User: The target is an HPt domain-containing protein from Heliomicrobium.

Target sequence: MSFVLSEAAASLMLTPEEFREALAIFFEEAENTLAGIDEALPNGDGKALKALLHDLKGSAFNFRVDDVGEMARSLEACALSGDLEQICRELPNLRGELARIKALVDL

Starting nanobody, numbered sequentially: QVQLVESGGGLVQAGGSLRLSCAASGISISSSLMAWYRQDPGKQRALVARINIKGNSLYDDSVKGRFTISRDNAKNTVHLQMNSLKPEDTAVYYCNALDLSTVRDYWGQGTQVTVSS

This is the structural model for those sequences.
């Protein structure tokens, strides 16, 4: 548990209100990425999975949602090695962390 | 297509100055956090300076008082004024834009700064 709204906002030199606005966009984009992952998994599309998880990893770290960033990094590695079953098993944990942070910041 | 193009690097003697420029195209930097990073061979990129959308700046301790980041939203450029350069400032310097309106970040290709003793 490393996410603290005021510290994350300050690290980007934003007010909490400005940062919450950026986070709303982050969560919307994260949901789009997750939908893409849901489409790619049954097709076995490892290239799409890698790209989607890479994007989520980058945006999560940029907005100090570091636990999601670390999860996305781990799942990106699974996509590279072809371990799609591991992605299926761990994706709910990533979704859970996104939901936790979203609730924590009242989004 | 978004591009960030760094310029202004080169070889300079210790104690000298350089001014790096980053020209952005394909995005407006007015909604972006802009930053300069530098990378030593074999190491990860490290933050040198960041400037927020309101123009407030943050610096790594090793460059405070010597480097100044500035933005010109009208020209879509960011600058890094580097004074009192030291051999340990030798690195490839990268421009970074974090676009708050899309949550995408972008990187330039880098410009080499070499400070000779």
């Amino acid at each position: 548990m490393s996410f603290v709204l005021s510290e994350a906002a300050a690290s980007l030199m934003l007010t909490p209100e400005e940062f919450r606005e950026a986070l709303a966009i982050f969560f919307e984009e994260a949901e789009n990425t997750l939908a893409g992952i849901d489409e790619a998994l049954p097709n076995g599309d490892g290239k799409a999975l890698k790209a989607l998880l890479h994007d989520l990893k980058g945006s999560a770290f940029n907005f100090r949602v570091d636990d999601v960033g670390e999860m996305a990094r781990s799942l990106e590695a699974c996509a590279l090695s072809g371990d799609l079953e591991q992605i299926c098993r761990e994706l709910p944990n990533l979704r859970g962390e996104l939901a936790r942070i979203k609730a924590l910041v009242d989004l | 297509q978004v591009q960030l193009v760094e310029s202004g690097g080169g070889l300079v003697q210790a104690g000298g100055s350089l001014r790096l420029s980053c020209a952005a195209s394909g995005i407006s930097i007015s909604s972006s956090l802009m930053a300069w990073y530098r990378q030593d061979p074999g190491k990860q990129r490290a933050l040198v300076a960041r400037i927020n959308i309101k123009g407030n700046s943050l610096y790594d301790d090793s460059v405070k008082g010597r480097f100044t980041i500035s933005r010109d939203n009208a020209k879509n450029t960011v600058h890094l004024q580097m004074n009192s350069l030291k051999p340990e400032d030798t690195a490839v310097y990268y421009c970074n834009a974090l676009d708050l309106s899309t949550v995408r970040d972008y990187w330039g290709q880098g410009t080499q700064v070499t400070v000779s003793s």

All structures and binding outcomes here are computed, not measured.

The first mutation is R104H, in the nanobody's CDR3, where R104 grazes target D55. Would it be predicted worth keeping?

Advisor: Not especially; predicted binding barely changes. H104 makes no lasting target contact, and the arginine probably contributes little here. The starting design remains the reference.

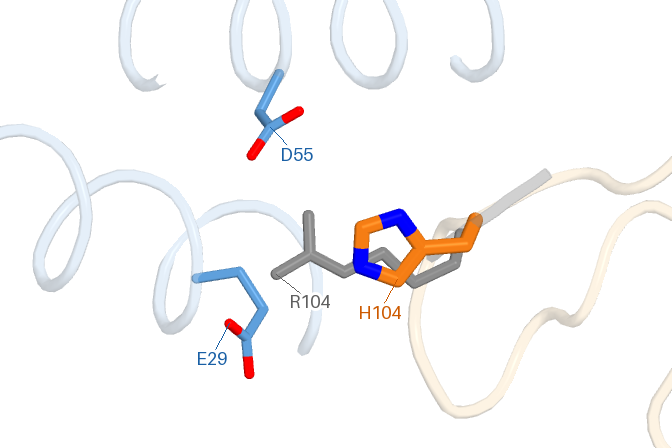
R104H beside target E29 and D55, with the old side chain gray, the new one orange and target residues blue. These views use one predicted model apiece and draw its polar contacts as dashes; the text goes by what most predictions agree on, which may be fewer bonds.

User: Next come S57T in CDR2 and L98V in CDR3. S57 brushes target M13, and L98 rests against target N62 and F63. They would impair predicted recognition. True?

Advisor: True, and no reliable pose emerges. Valine may be too short to reach F63, but either mutation could be responsible. Both are dropped.

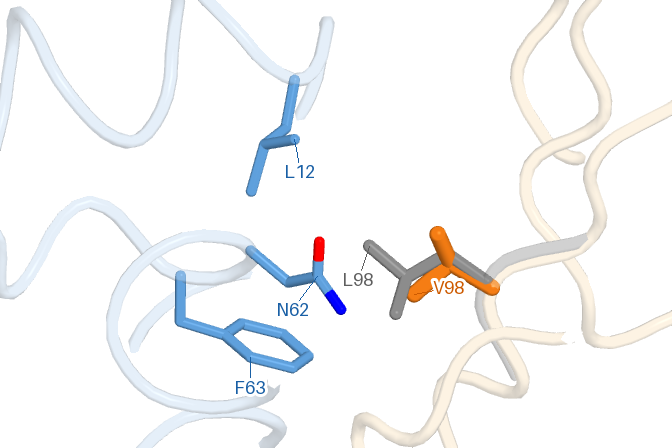
L98V, overlaid on the earlier pose, with target L12, N62 and F63.

User: N52 in CDR2 lies against target M13 and hydrogen-bonds to its backbone. How does N52H alter the modelled interaction?

Advisor: It is diminished, and the placement becomes uncertain. A bulkier ring probably cannot reproduce the amide's hydrogen bond geometry, so N52 stays.

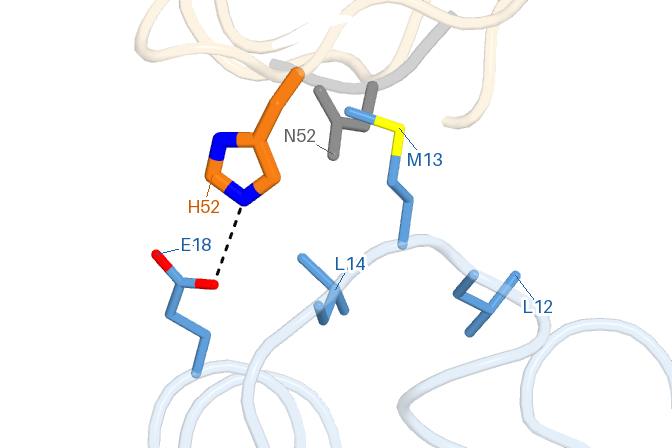
N52H with target L12, M13, L14 and E18.

User: L58 in CDR2 touches target M13, while V103 in CDR3 meets target I25, F26, E29 and F63. Do L58E and V103A together enhance predicted binding?

Advisor: Yes, and this becomes the reference. E58 still touches M13, and A103 keeps F26 and F63. A smaller residue may sit more comfortably against these helices, though the credit cannot be divided.

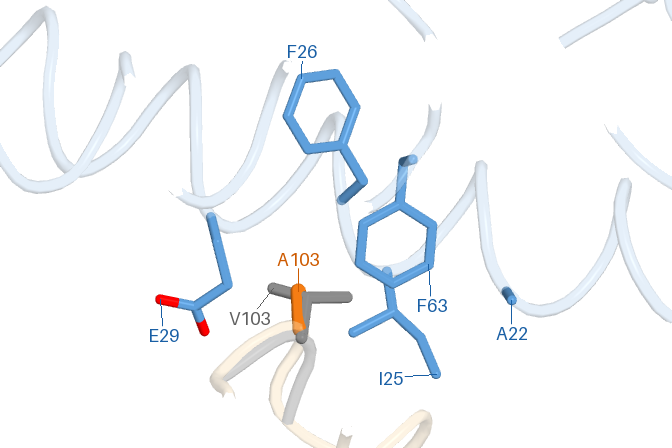
V103A with target A22, I25, F26, E29 and F63.

User: D105 in CDR3 now hydrogen-bonds to target N62. Is D105I predicted to bind more tightly or loosely than the reference?

Advisor: Far more loosely, with no dependable pose. Isoleucine's side chain cannot hydrogen-bond, which likely explains the loss. D105 stays.

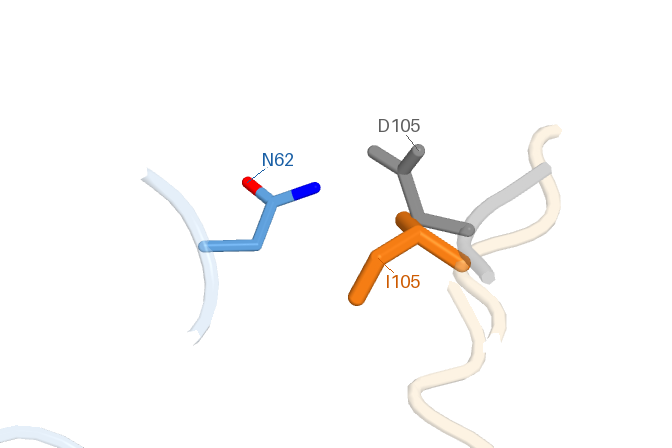
D105I beside target N62.

User: L98 sits against target N62. Would the predictions support keeping L98Q?

Advisor: No, predicted binding declines sharply, and the model cannot settle on a pose. A polar amide probably suits the greasy surface of nearby target F63 poorly.

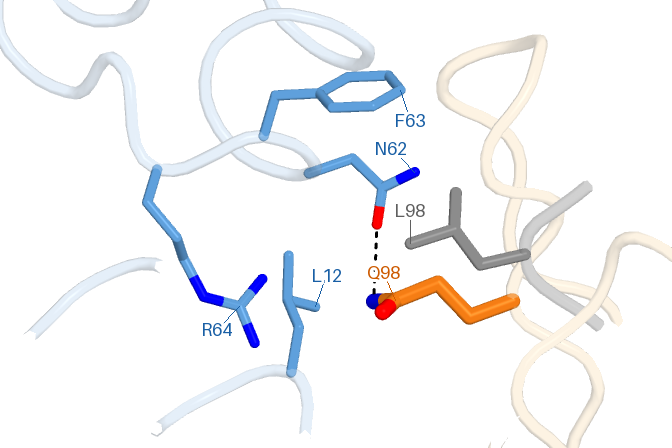
L98Q with target L12, N62, F63 and R64.

User: I53 in CDR2 has no stable target contact. I53K would impair predicted recognition. True?

Advisor: Not true; predicted recognition improves, giving a new reference. K53 makes no stable contact either, although A103 gains target I25. The contacts offer no direct explanation.

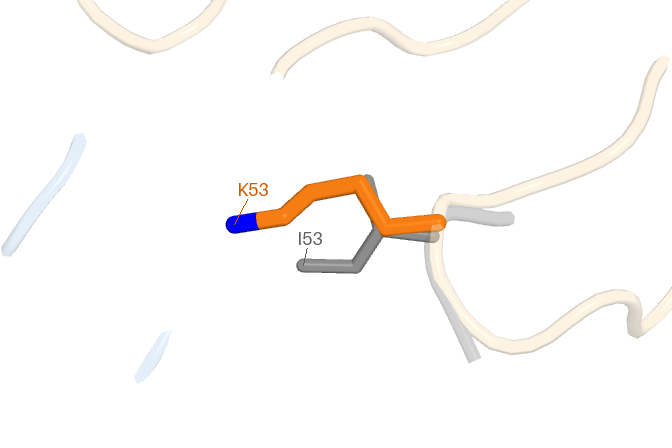
I53K, with no target residue close enough to draw.

User: A103 nestles against target I25, F26 and F63, and D105 bonds to target N62. How do A103Y and D105Y together alter the modelled interaction?

Advisor: It is greatly diminished, without a trustworthy pose. Crowding at 103 or losing the carboxylate at 105 could each be the cause. Neither is kept.

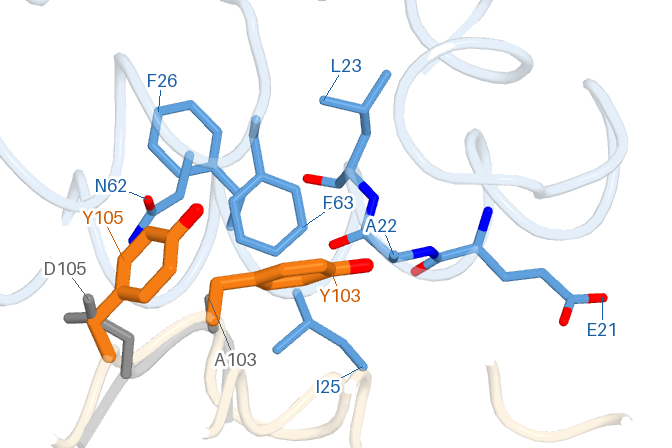
A103Y and D105Y, overlaid on the earlier pose, with target A22, I25, F26, N62 and F63 among the neighbors.

User: I51 in CDR2 only skims target M13. Does I51L enhance predicted binding?

Advisor: No, it falls steeply, and the pose is unresolved. So faint a contact does not explain this; perhaps I51 supports the loop carrying N52. It stays.

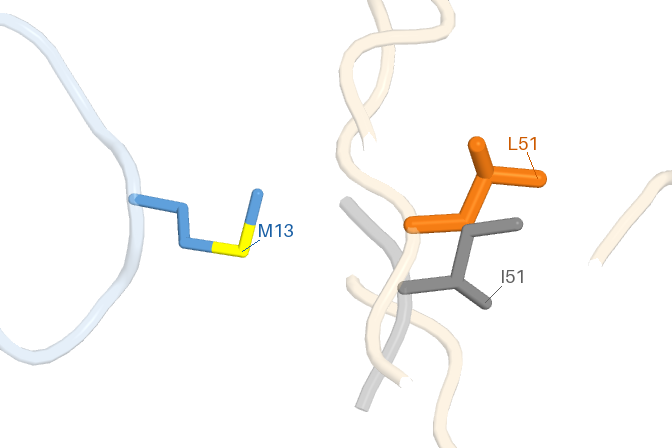
I51L near target M13.

User: E58 touches target M13, and A103 touches target I25, F26 and F63. With E58L and A103I, is predicted binding tighter or looser?

Advisor: Looser, so both are discarded. L58 keeps M13 and I103 adds target E29, but binder L100 loses target A22. Extra bulk may displace CDR3, though the change at 58 could also matter.

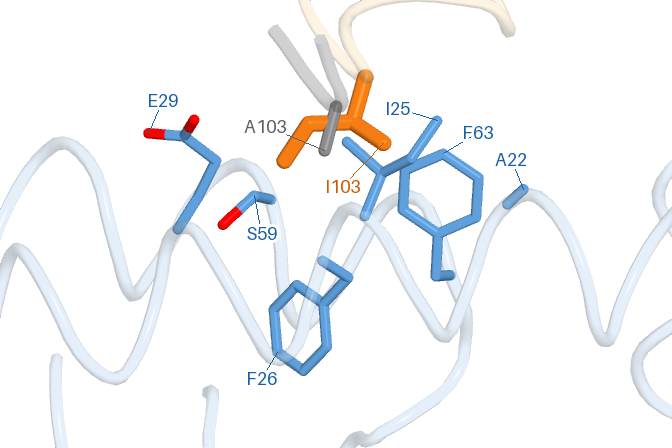
A103I with target A22, I25, F26, E29, S59 and F63.

User: N56 in CDR2 grazes target M13, which E58 also contacts. Would N56V with E58D be predicted worth keeping?

Advisor: Not especially; predicted binding hardly moves, and the reference stands. Both new residues lie against M13, while binder L100 loses target A22 and A103 loses target I25. Gains and losses may cancel.

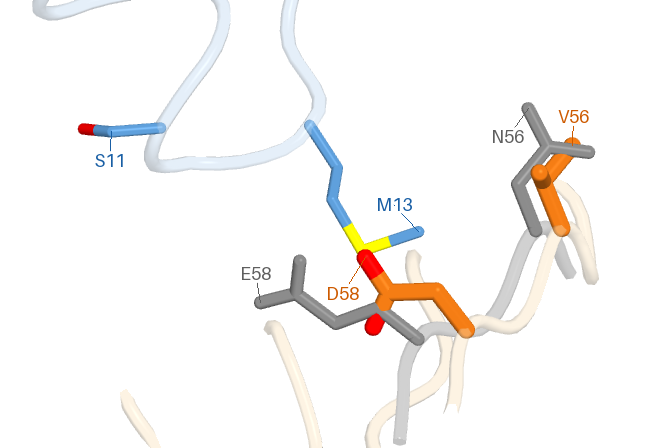
E58D and N56V with target S11 and M13.

User: T102 in CDR3 brushes target I25 and E29, next to A103 on target I25, F26 and F63. T102H with A103M would impair predicted recognition. True?

Advisor: True, severely, so neither is kept. H102 finds no lasting contact, M103 adds E29, and binder L98 loses F63. Crowding at 103 is again plausible, but not isolated.

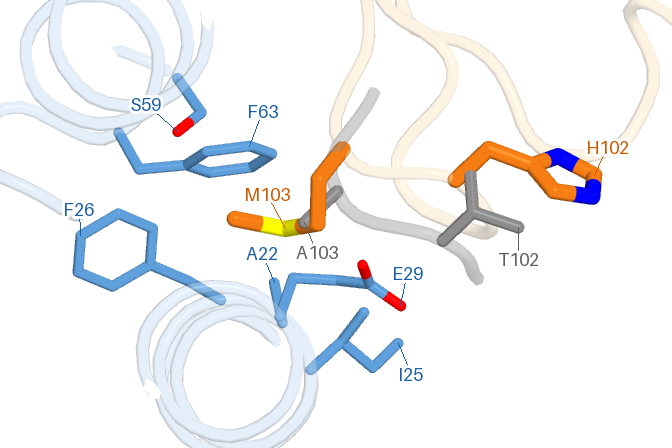
A103M and T102H with target A22, I25, F26, E29, S59 and F63.

User: S32 in CDR1 has no consistent target contact, and E58 rests on target M13. How do S32Y and E58L alter the modelled interaction?

Advisor: It is much diminished, with no reliable placement, and both are dropped. Earlier designs dock with L58, which casts suspicion on the bulky tyrosine without proving it responsible.

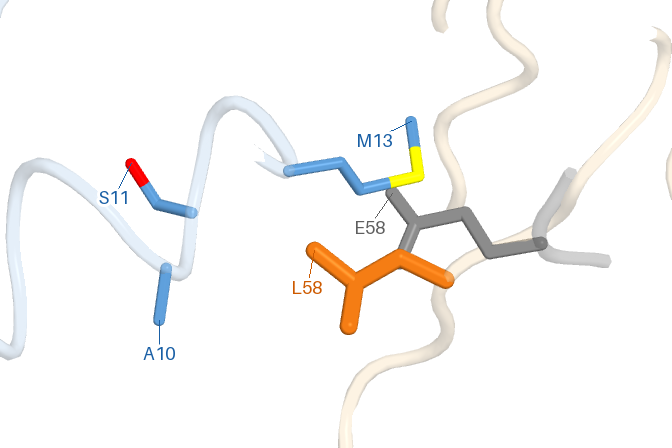
E58L with target A10, S11 and M13.

User: L100 in CDR3 contacts target L14, A22 and F63. Does L100F enhance predicted binding?

Advisor: Yes, and it becomes the reference. F100 keeps those partners and adds target L12. The broader ring probably fills this hydrophobic patch more completely.

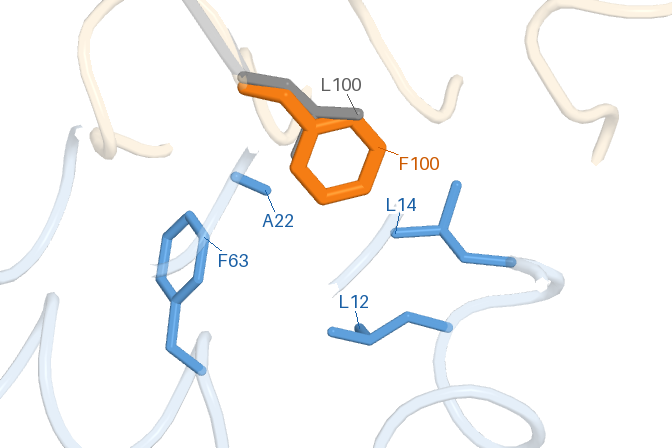
L100F with target L12, L14, A22 and F63.

User: D105 still hydrogen-bonds to target N62. Is D105E predicted to be tighter or looser?

Advisor: Tighter, so it joins the reference. E105 keeps the bond, and its extra methylene may let the carboxylate reach N62 with less strain.

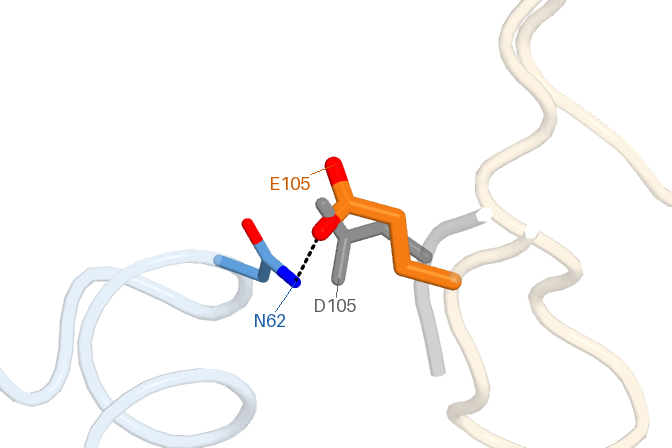
D105E beside target N62.

User: F100 covers target L12, L14, A22 and F63. Would the predictions support adopting F100L?

Advisor: No, predicted binding declines. Leucine gives up L12, supporting the idea that the ring's reach matters. F100 stays.

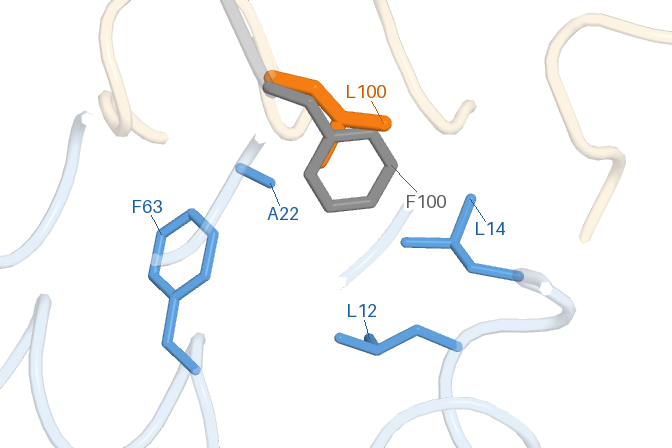
F100L with target L12, L14, A22 and F63.

User: F100 has those same partners, and A103 meets target I25, F26 and F63. F100Y with A103Y would impair predicted recognition. True?

Advisor: True, greatly, and the pose shifts. Y100 bonds to target L12's backbone and touches L14, but leaves A22 and F63. Y103 spreads across target L12, L14, F19, A22, N62 and F63, while binder L98 trades N62 and F63 for L12. The tyrosines may not fit the original arrangement, and both are dropped.

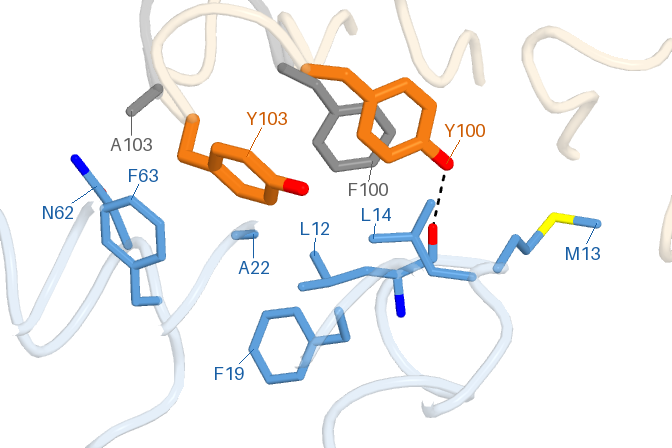
A103Y and F100Y, with the old binder overlaid on the new pose, near target L12, L14, F19, A22, N62 and F63.

User: K53 now lightly touches target L14 and E18. How does K53R alter the modelled interaction?

Advisor: It is essentially unaltered, so K53 stays. R53 forms a salt bridge with E18 and binder E105 packs against target N62, but binder R104 loses its salt bridge to target E29. The exchange may be roughly even.

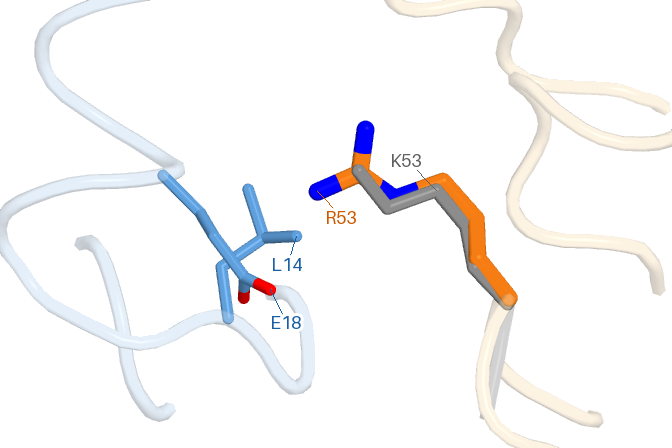
K53R with target L14 and E18.

User: Which design is best overall?

Advisor: The one carrying I53K, L58E, L100F, V103A and D105E. It has a confidently modelled interface and is predicted to bind far better than the start.

Final sequence: QVQLVESGGGLVQAGGSLRLSCAASGISISSSLMAWYRQDPGKQRALVARINKKGNSEYDDSVKGRFTISRDNAKNTVHLQMNSLKPEDTAVYYCNALDFSTAREYWGQGTQVTVSS

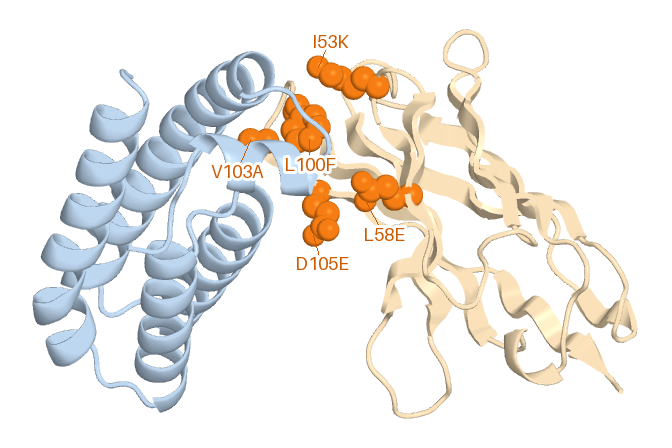
The final complex, with the target pale blue, the binder pale orange and side chains that differ from the start as orange spheres.

User: What does this target want from a binder?

Advisor: The predictions favor a hydrophobic center in CDR3: phenylalanine at 100 against target L12, L14, A22 and F63, and leucine at 98 against target N62 and F63. Small alanine appears to suit 103, facing target I25, F26 and F63, although that position never changes alone.

Around this center, they favor glutamate at 105 and asparagine at 52, hydrogen-bonding to target N62 and the M13 backbone respectively. Lysine or arginine suits 53, and an acidic residue is compatible with 58. In the final model, binder K54 and R104 pair with target E18 and E29, L33 covers target L12, and R50 bonds to target S11's backbone.

The predictions argue against glutamine at 98, isoleucine at 105, histidine at 52, leucine at 51 and, probably, bulk at 103, where extra contacts repeatedly accompany weaker predicted binding.